# A nanobody against a DUF3630 family protein

The nanobody covered a patch of strands and loops on a DUF3630 family protein from Bacteroidota, a surface where aromatic rings lay among acidic side chains.

Target sequence: MEISFQQIILPNNCIVNKNVFSTYDPEIEYSEEKSLAYLQEDLLQLEFKNLNLVIDLGWYGESRGNLGAFKIYVIKDFDWENPIKIETSKSQKEITLKLEQILSEIPN

Starting nanobody: EVQLVESGGGLVQPGRSLTLSCAASGFTVGIWVSGWYRQAPGKQRELVAAIYRGLIYYADSVKGRFTISRDNAKNSIYLQMNSLRPEDTALYYCAALQRPVSGYYWGQGTQVTVSS

The predicted pose of the binder on its target:
């Protein structure tokens, strides 16, 4: 399957600090080479300065295997010790849906 | 073993500058949430500045005067403090947090005193 950047509709009040989040899903077609290329802790970072809010999506765990998971952290006031929300999934499709739901809840 | 060692504190006159340094070992500063806290006598410890990947944070009281930076080759973070005021007087701590599981690791602190 062809891997591309994951398309995501972003709110107007969003700064994109990094986005290399791809459509690669190790649950559908695992490849060690593709996992090393497309899975990392720093895939997508969105900043909402008017809310002091950061959304951080990454892959946590072993990138070469299927032993990790995607995680989304929602951080208020740079309090990385106490995220206000954490979502986890091994499925790229499911974590994308969870991300889209989080984005739909952010005030404009 | 995670260790954080601060340096660069001292006594300075108002309006002057200092640079604080934090040498880290046992982790990579580019990967962990890293930053500077301060605690003045009788006050609670407050976050001054922090860096995580491409994200940088400053407390409102120091914006425009303080700059955080890192040097991955030296595994160090720095706090450039310009236009120092007496209210910046505090014990300054370097701190780091590994996502997702750790609490904060703390240095022992370096004293900054701003006084005539």
């Amino acid at each position: 399957m062809e891997i591309s950047f994951q398309q995501i509709i972003l709110p107007n009040n969003c700064i994109v600090n990094k986005n290399v989040f791809s459509t690669y899903d190790p649950e559908i077609e695992y490849s060690e080479e593709k996992s090393l290329a497309y899975l990392q802790e720093d895939l997508l970072q969105l900043e909402f300065k008017n809310l002091n809010l950061v959304i951080d999506l990454g892959w946590y765990g072993e990138s070469r295997g299927n032993l990790g998971a995607f995680k989304i952290y929602v951080i208020k006031d740079f309090d990385w010790e106490n995220p206000i929300k954490i979502e986890t999934s091994k499925s790229q499709k499911e974590i994308t849906l969870k991300l889209e739901q989080i984005l739909s809840e952010i005030p404009n | 073993e995670v260790q954080l060692v601060e340096s660069g504190g001292g006594l300075v006159q108002p309006g002057r500058s200092l640079t604080l340094s934090c040498a880290a070992s046992g982790f990579t500063v580019g990967i962990w949430v890293s930053g500077w806290y301060r605690q003045a006598p009788g006050k609670q410890r407050e976050l001054v500045a922090a860096i995580y990947r491409g994200l940088i944070y400053y407390a409102d009281s120091v914006k425009g005067r303080f700059t955080i930076s890192r040097d991955n080759a030296k595994n160090s973070i720095y706090l450039q403090m310009n236009s120092l005021r007496p209210e910046d007087t505090a014990l300054y701590y370097c701190a780091a947090l590994q996502r997702p599981v750790s609490g904060y690791y703390w240095g022992q602190g370096t004293q900054v005193t701003v006084s005539s």

Numbering runs sequentially along each chain, without an antibody scheme. At the start, the binder's CDR2 lay against target Phe78 and Trp80 and reached the acidic pair Glu41 and Asp42, while CDR3 covered target Tyr73, Trp80 and Glu81. All structures and shifts in binding were computed, and none was checked by experiment. Each mutant was built on, and compared with, the best design so far, called the baseline.

## 1. Arg53→Tyr

Arg53→Tyr in CDR2 gave a predicted loss. The arginine had formed a salt bridge with target Glu41 and rested against Asp42. A neutral ring cannot pair charges in that way, which may explain the result, although the mutant could not be placed reliably on the target.

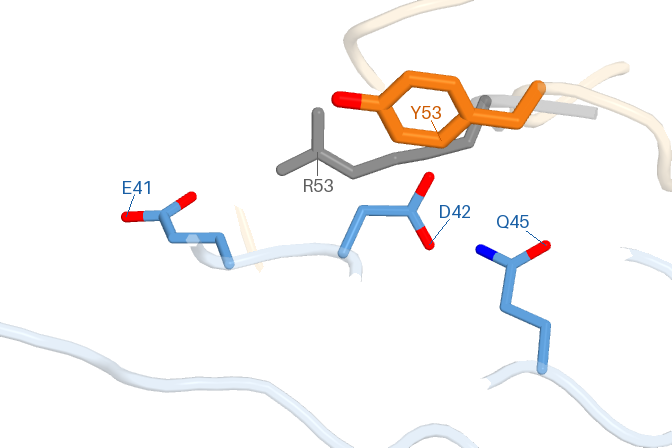
Arg53→Tyr, with the old side chain in gray, the new one in orange, and target Glu41, Asp42 and Gln45 in blue. Each close-up shows one of several predicted models, with close polar atoms joined by dashes; the text follows the consensus of the predictions, so the two can differ.

## 2. Arg99→Gly

A large predicted loss followed Arg99→Gly in CDR3. The long arginine side chain had lain against target Tyr73 and Trp80. No dependable pose emerged, but glycine presumably left those rings uncovered and loosened the loop.

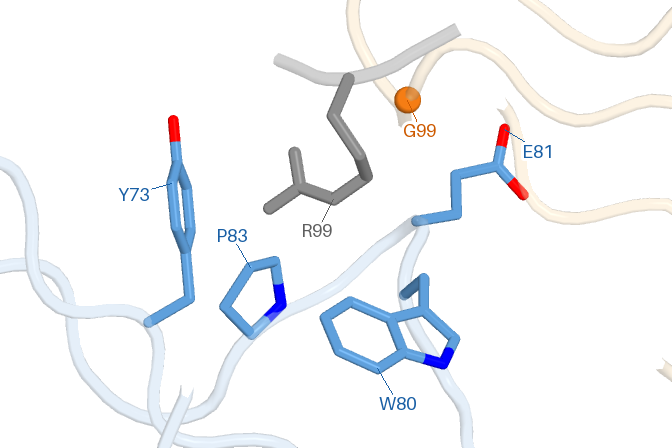
Arg99→Gly, overlaid on the baseline pose beside target Tyr73, Trp80 and Glu81.

## 3. Arg53→Asn/Arg99→Ile/Pro100→Met

Together, Arg53→Asn/Arg99→Ile/Pro100→Met produced a large predicted loss. The original residues had supplied the salt bridge to target Glu41 and packing against Tyr73 and Trp80. With both loops altered and the new contacts uncertain, no single change could be blamed.

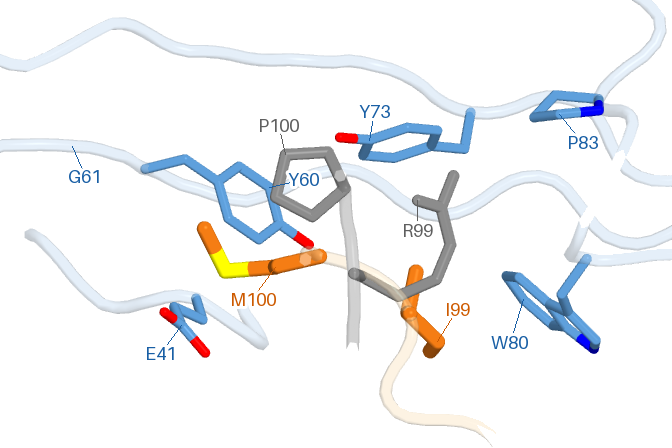
Arg99→Ile/Pro100→Met near target Tyr60, Tyr73 and Trp80.

## 4. Arg99→Ser

For Arg99→Ser, the predicted loss was large. Serine's placement was unresolved, but it is less flexible than glycine, so loop mobility alone seemed an unlikely cause. Every replacement tried here lacked arginine's reach and positive charge, both suited to the rings of target Tyr73 and Trp80.

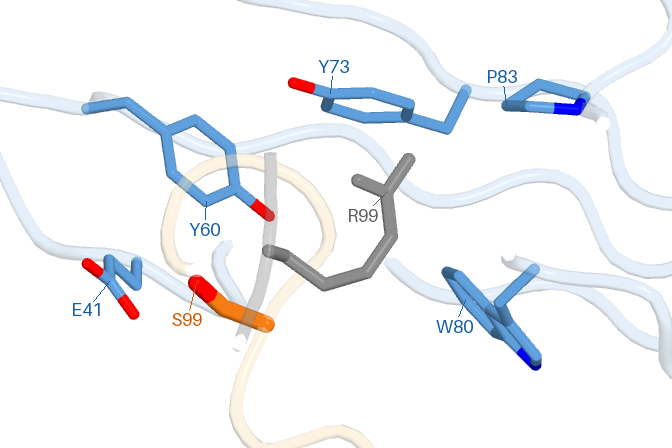
Arg99→Ser with target Glu41, Tyr60, Tyr73 and Trp80.

## 5. Tyr52→Trp

Tyr52→Trp in CDR2 led to a predicted loss. Tyrosine had nestled against target Phe78 and Trp80. The bulkier indole may have fitted that space less well, though there was no trustworthy pose to confirm it.

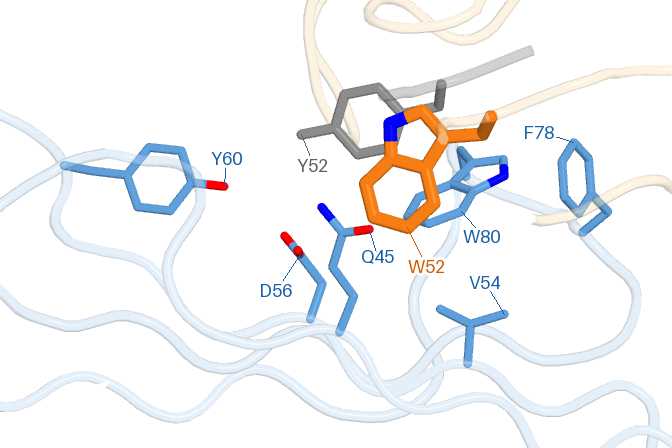
Tyr52→Trp among target Gln45, Asp56, Phe78 and Trp80.

## 6. Leu55→Met

Leu55→Met in CDR2 brought a large predicted gain. Methionine touched the same target residues as leucine: Gln45, Glu47, Val54, Phe78 and Trp80. Elsewhere, binder Tyr57 reached target Asp77, binder Pro100 met target Trp80, and binder Val101 formed a backbone-to-backbone hydrogen bond with that tryptophan. The flexible, unbranched side chain may have let both loops settle more closely. This mutant became the baseline.

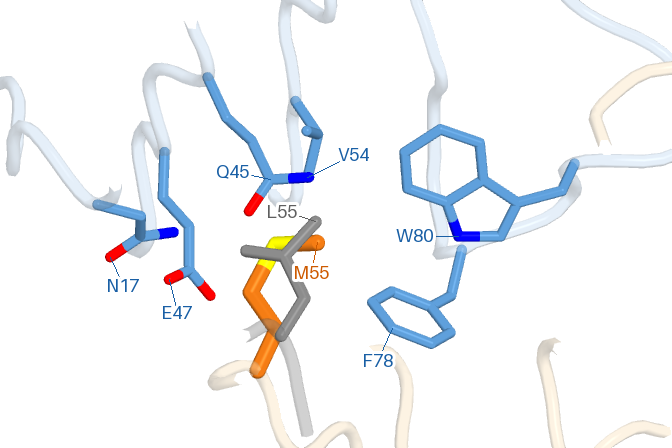
Leu55→Met beside target Gln45, Glu47, Val54, Phe78 and Trp80.

## 7. Tyr52→Leu

With Tyr52→Leu came a large predicted loss. Leucine is hydrophobic but lacks the flat ring that had met target Phe78 and Trp80. Its own contacts were uncertain, yet alongside the tryptophan result, this suggested a need for a ring of the right size.

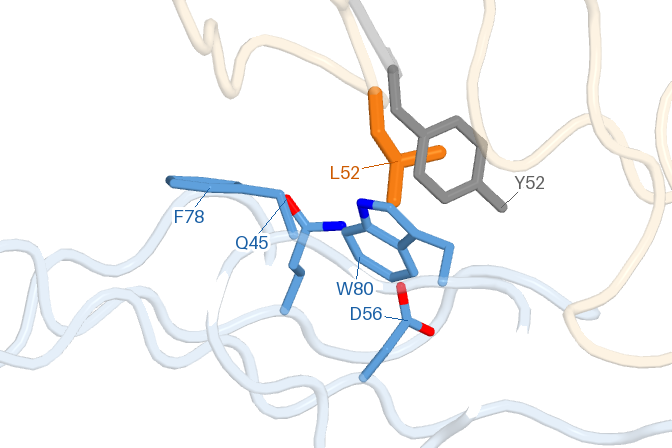
Tyr52→Leu near target Gln45, Asp56, Phe78 and Trp80.

## 8. Arg53→Ser/Leu97→Phe/Ser102→Glu

Arg53→Ser/Leu97→Phe/Ser102→Glu resulted in a large predicted loss. In the baseline, binder Arg53 now paired with target Asp56; serine traded that salt bridge for a hydrogen bond to Gln45. In CDR3, Phe97 kept leucine's contact with target Trp80 but not Glu81, and position 102 had no stable partner before or after. Binder Tyr52 gained hydrogen bonds to target Asp42 and Gln45, but binder Met55 and Val101 lost their hold on target Trp80. Negative charge near an acidic surface may also have hurt, though no change was isolated.

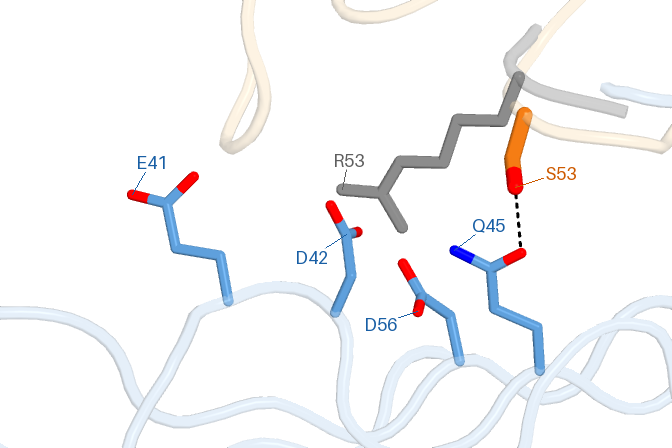
Arg53→Ser with target Glu41, Asp42, Gln45 and Asp56.

## 9. Tyr52→Leu/Arg53→Gly/Val101→Thr

The combination Tyr52→Leu/Arg53→Gly/Val101→Thr showed a large predicted loss. It removed the ring against target Phe78 and Trp80 and the charge facing Asp56, and altered the side chain beside target Pro83. The binding geometry was unclear, but Tyr52→Leu had already been costly alone.

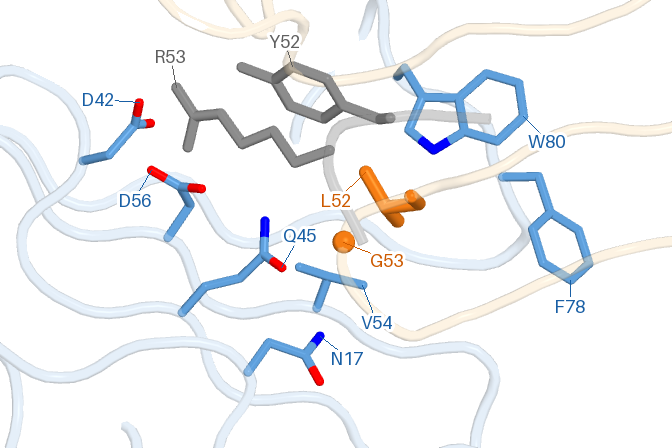
Tyr52→Leu/Arg53→Gly near target Asp42, Asp56, Phe78 and Trp80.

## 10. Tyr52→Leu/Met55→Leu/Tyr104→Phe

A large loss was predicted for Tyr52→Leu/Met55→Leu/Tyr104→Phe. The mutant, which had no reliable pose, repeated one unfavorable change and reversed a favorable one, both beside target Phe78 and Trp80. These could have masked any effect at binder position 104, next to target Glu81.

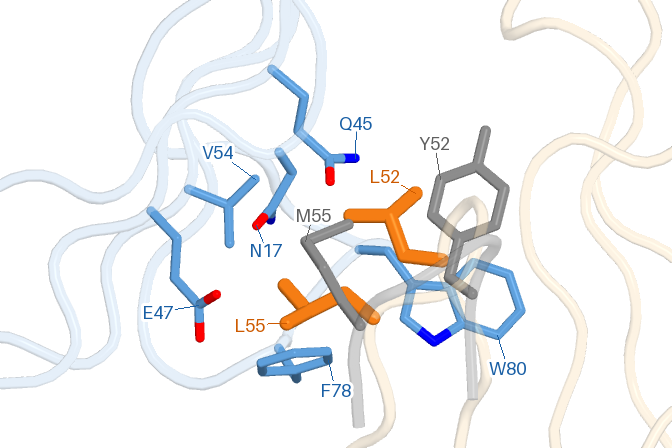
Tyr52→Leu/Met55→Leu beside target Gln45, Val54, Phe78 and Trp80.

## 11. Arg53→His/Met55→Val/Ile56→Lys

Arg53→His/Met55→Val/Ile56→Lys, all in CDR2, gave a large predicted loss. Mostly neutral histidine is a poor charge partner for target Asp56, and valine lacks the reach with which methionine spanned target Gln45 and Phe78. Binder Ile56 had only grazed target Glu47. Without a credible pose, these remained possible contributions.

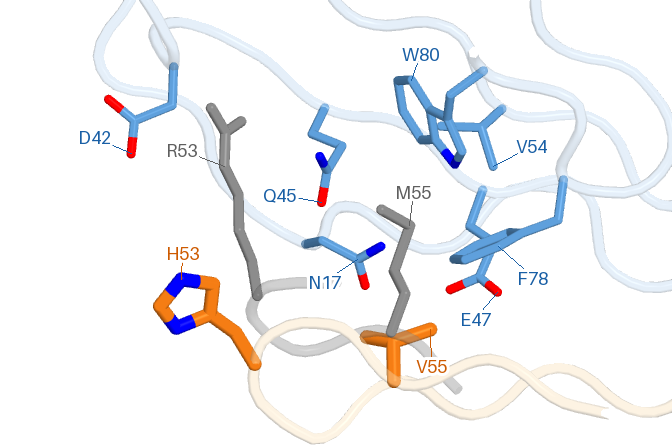
Arg53→His/Met55→Val, overlaid on the baseline pose near target Asp42, Gln45 and Phe78.

## 12. Tyr52→Phe/Arg53→Gly/Pro100→Met

The outcome of Tyr52→Phe/Arg53→Gly/Pro100→Met was a large predicted loss. Binder position 52 kept its ring but shed its hydroxyl. Also gone were the arginine paired with target Asp56 and the proline against target Tyr73 and Trp80. The new contacts could not be established, nor the effects separated.

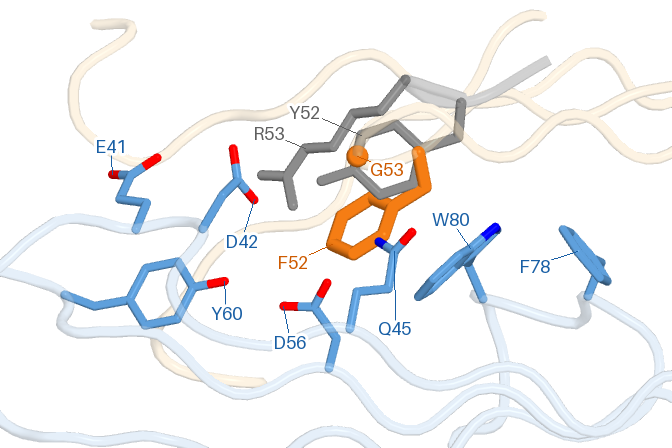
Tyr52→Phe/Arg53→Gly among target Asp42, Asp56, Phe78 and Trp80.

## 13. Gly54→Val

Gly54→Val in CDR2 left predicted binding essentially unchanged. Glycine had made no lasting contact, whereas valine touched target Asn17. Binder Arg99 gained a salt bridge to target Asp56, but binder Pro100 and Val101 let go of target Trp80. These exchanges apparently cancelled out, and the baseline kept glycine.

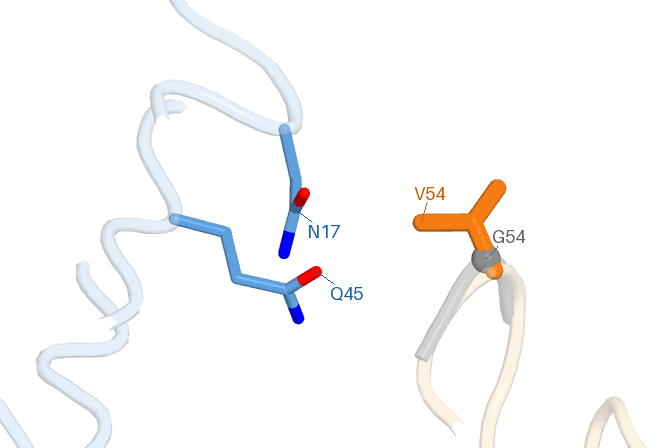
Gly54→Val beside target Asn17 and Gln45.

## 14. Leu97→Ile

Leu97→Ile in CDR3 caused a large predicted loss. Leucine had rested on target Trp80 and Glu81. Isoleucine is the same size but branches nearer the backbone, so shape was the likely problem, though its position could not be modelled with confidence.

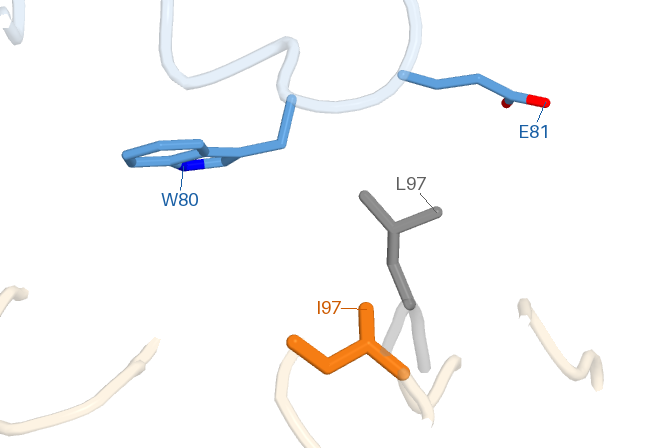
Leu97→Ile, overlaid on the baseline pose with target Trp80 and Glu81.

## 15. Arg53→Tyr

Repeated on the Met55 baseline, Arg53→Tyr gave a large predicted loss. Tyrosine hydrogen-bonded to target Asp42 and touched Gln45, but the salt bridge to Asp56 disappeared. The nanobody shifted, separating its Met55 and Val101 from target Trp80 and its Leu97 from target Glu81. The new contacts seemingly could not compensate.

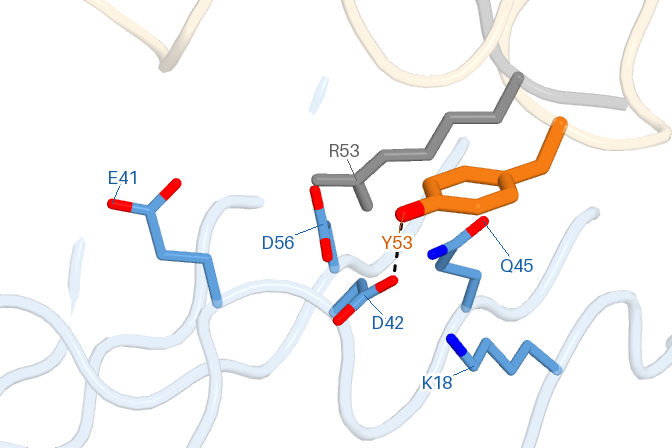
Arg53→Tyr near target Asp42, Gln45 and Asp56.

## 16. Arg53→Ser/Leu97→Phe/Pro100→Gly

Arg53→Ser/Leu97→Phe/Pro100→Gly yielded a predicted gain. In a shifted pose, binder Ser53 hydrogen-bonded to target Gln45, and binder Phe97 lay against target Tyr73 and Trp80. Proline's packing gave way to hydrogen bonds from the glycine backbone to target Lys71 and Tyr73. The binder's framework Arg45 also paired with target Glu81, although its Met55 and Val101 left target Trp80.

Mutant 8 had shared the first two changes, so the difference lay in adding Gly100, keeping Ser102, or both. Glycine may have freed CDR3 to accommodate the new ring. All three changes entered the baseline.

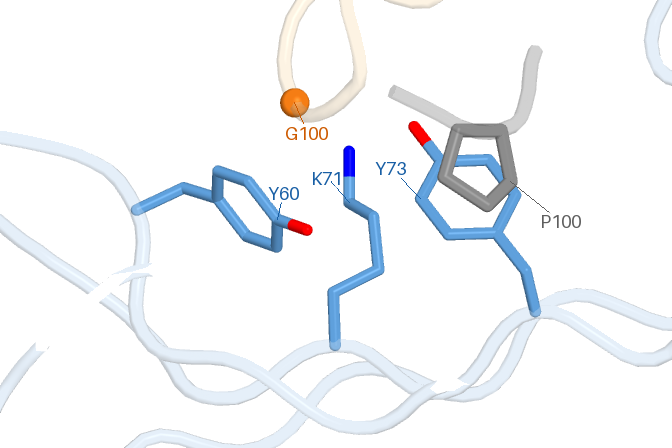
Pro100→Gly near target Tyr60, Lys71 and Tyr73, with the old binder overlaid on the new pose.

## 17. Val101→Met

A predicted loss accompanied Val101→Met in CDR3. Valine had only brushed target Tyr73, and methionine found no stable partner. The cost appeared indirect: binder Phe97 left target Tyr73, and binder Arg99 lost hydrogen bonds to target Tyr60 and the Glu41 backbone.

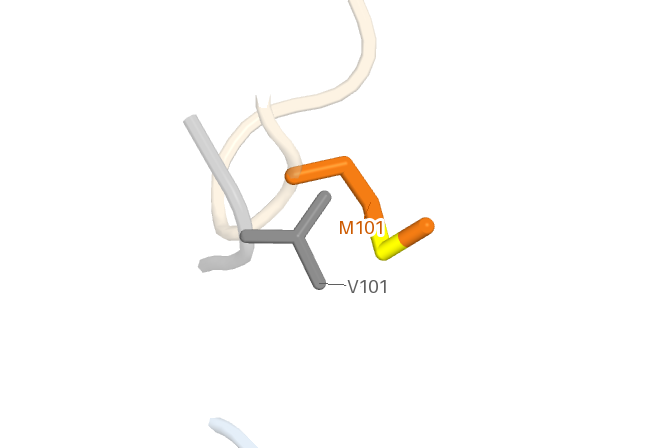
Val101→Met, with no target residue near enough to be drawn.

## 18. Tyr104→Phe

On its own, Tyr104→Phe in CDR3 produced a predicted gain. Both rings lay against target Trp80 and Glu81, and binder Met55 lost a contact with target Asn17, so the contacts did not explain the improvement. Perhaps the hydroxyl had been costly to bury. Phe104 joined the baseline.

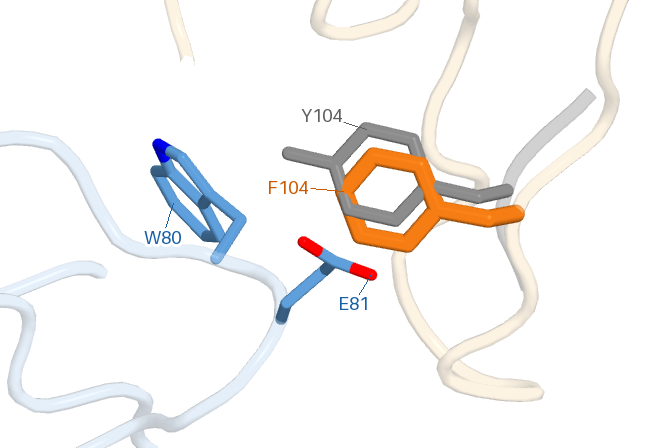
Tyr104→Phe beside target Trp80 and Glu81.

## 19. Phe104→Lys

Phe104→Lys led to a large predicted loss. Lysine could in principle have paired with target Glu81, but no convincing pose was found. Ring packing against target Trp80, which both tyrosine and phenylalanine had offered, probably mattered more than complementary charge.

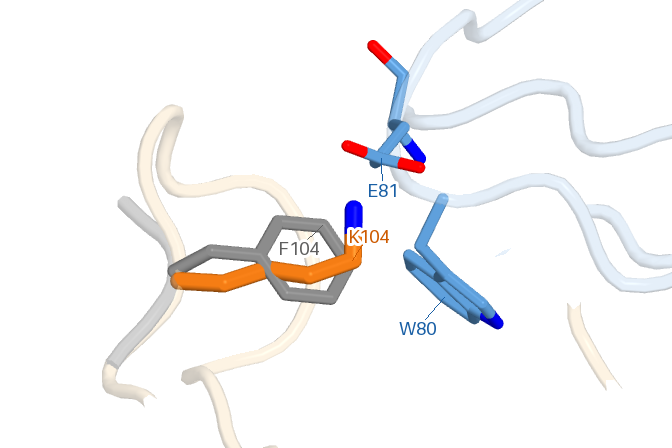
Phe104→Lys, overlaid on the baseline pose with target Trp80 and Glu81.

## What this target wants from a binder

The best design was mutant 18, carrying Arg53→Ser/Leu55→Met/Leu97→Phe/Pro100→Gly/Tyr104→Phe, with a large predicted gain over the start.

Final nanobody: EVQLVESGGGLVQPGRSLTLSCAASGFTVGIWVSGWYRQAPGKQRELVAAIYSGMIYYADSVKGRFTISRDNAKNSIYLQMNSLRPEDTALYYCAAFQRGVSGFYWGQGTQVTVSS

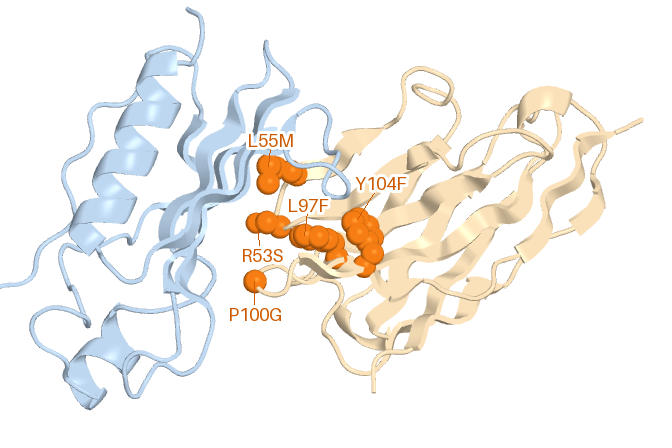
The final complex, with the target in pale blue, the binder in pale orange and the changed side chains as orange spheres.

The predictions favored hydrophobic cover for target Tyr73, Phe78 and Trp80: tyrosine at binder position 52, flexible methionine at 55, and phenylalanine at 104 and, in combination, at 97. They also favored side chains that joined packing with polar bonds. In the final model, binder Tyr52 hydrogen-bonded to target Gln45 and Asp56, while binder Arg99 lay against target Tyr60, Tyr73 and Trp80 and formed salt bridges with Asp42 and Asp56. The binder's Ser53, Phe97 and backbone-bonding Gly100 were supported only as a set.

On the binder, the predictions argued against shortening Arg99, leucine or tryptophan at 52, tyrosine at 53, isoleucine at 97, methionine at 101 and lysine at 104. Even on this acidic surface, they favored keeping the ring beside target Trp80 over trading it for a positive charge.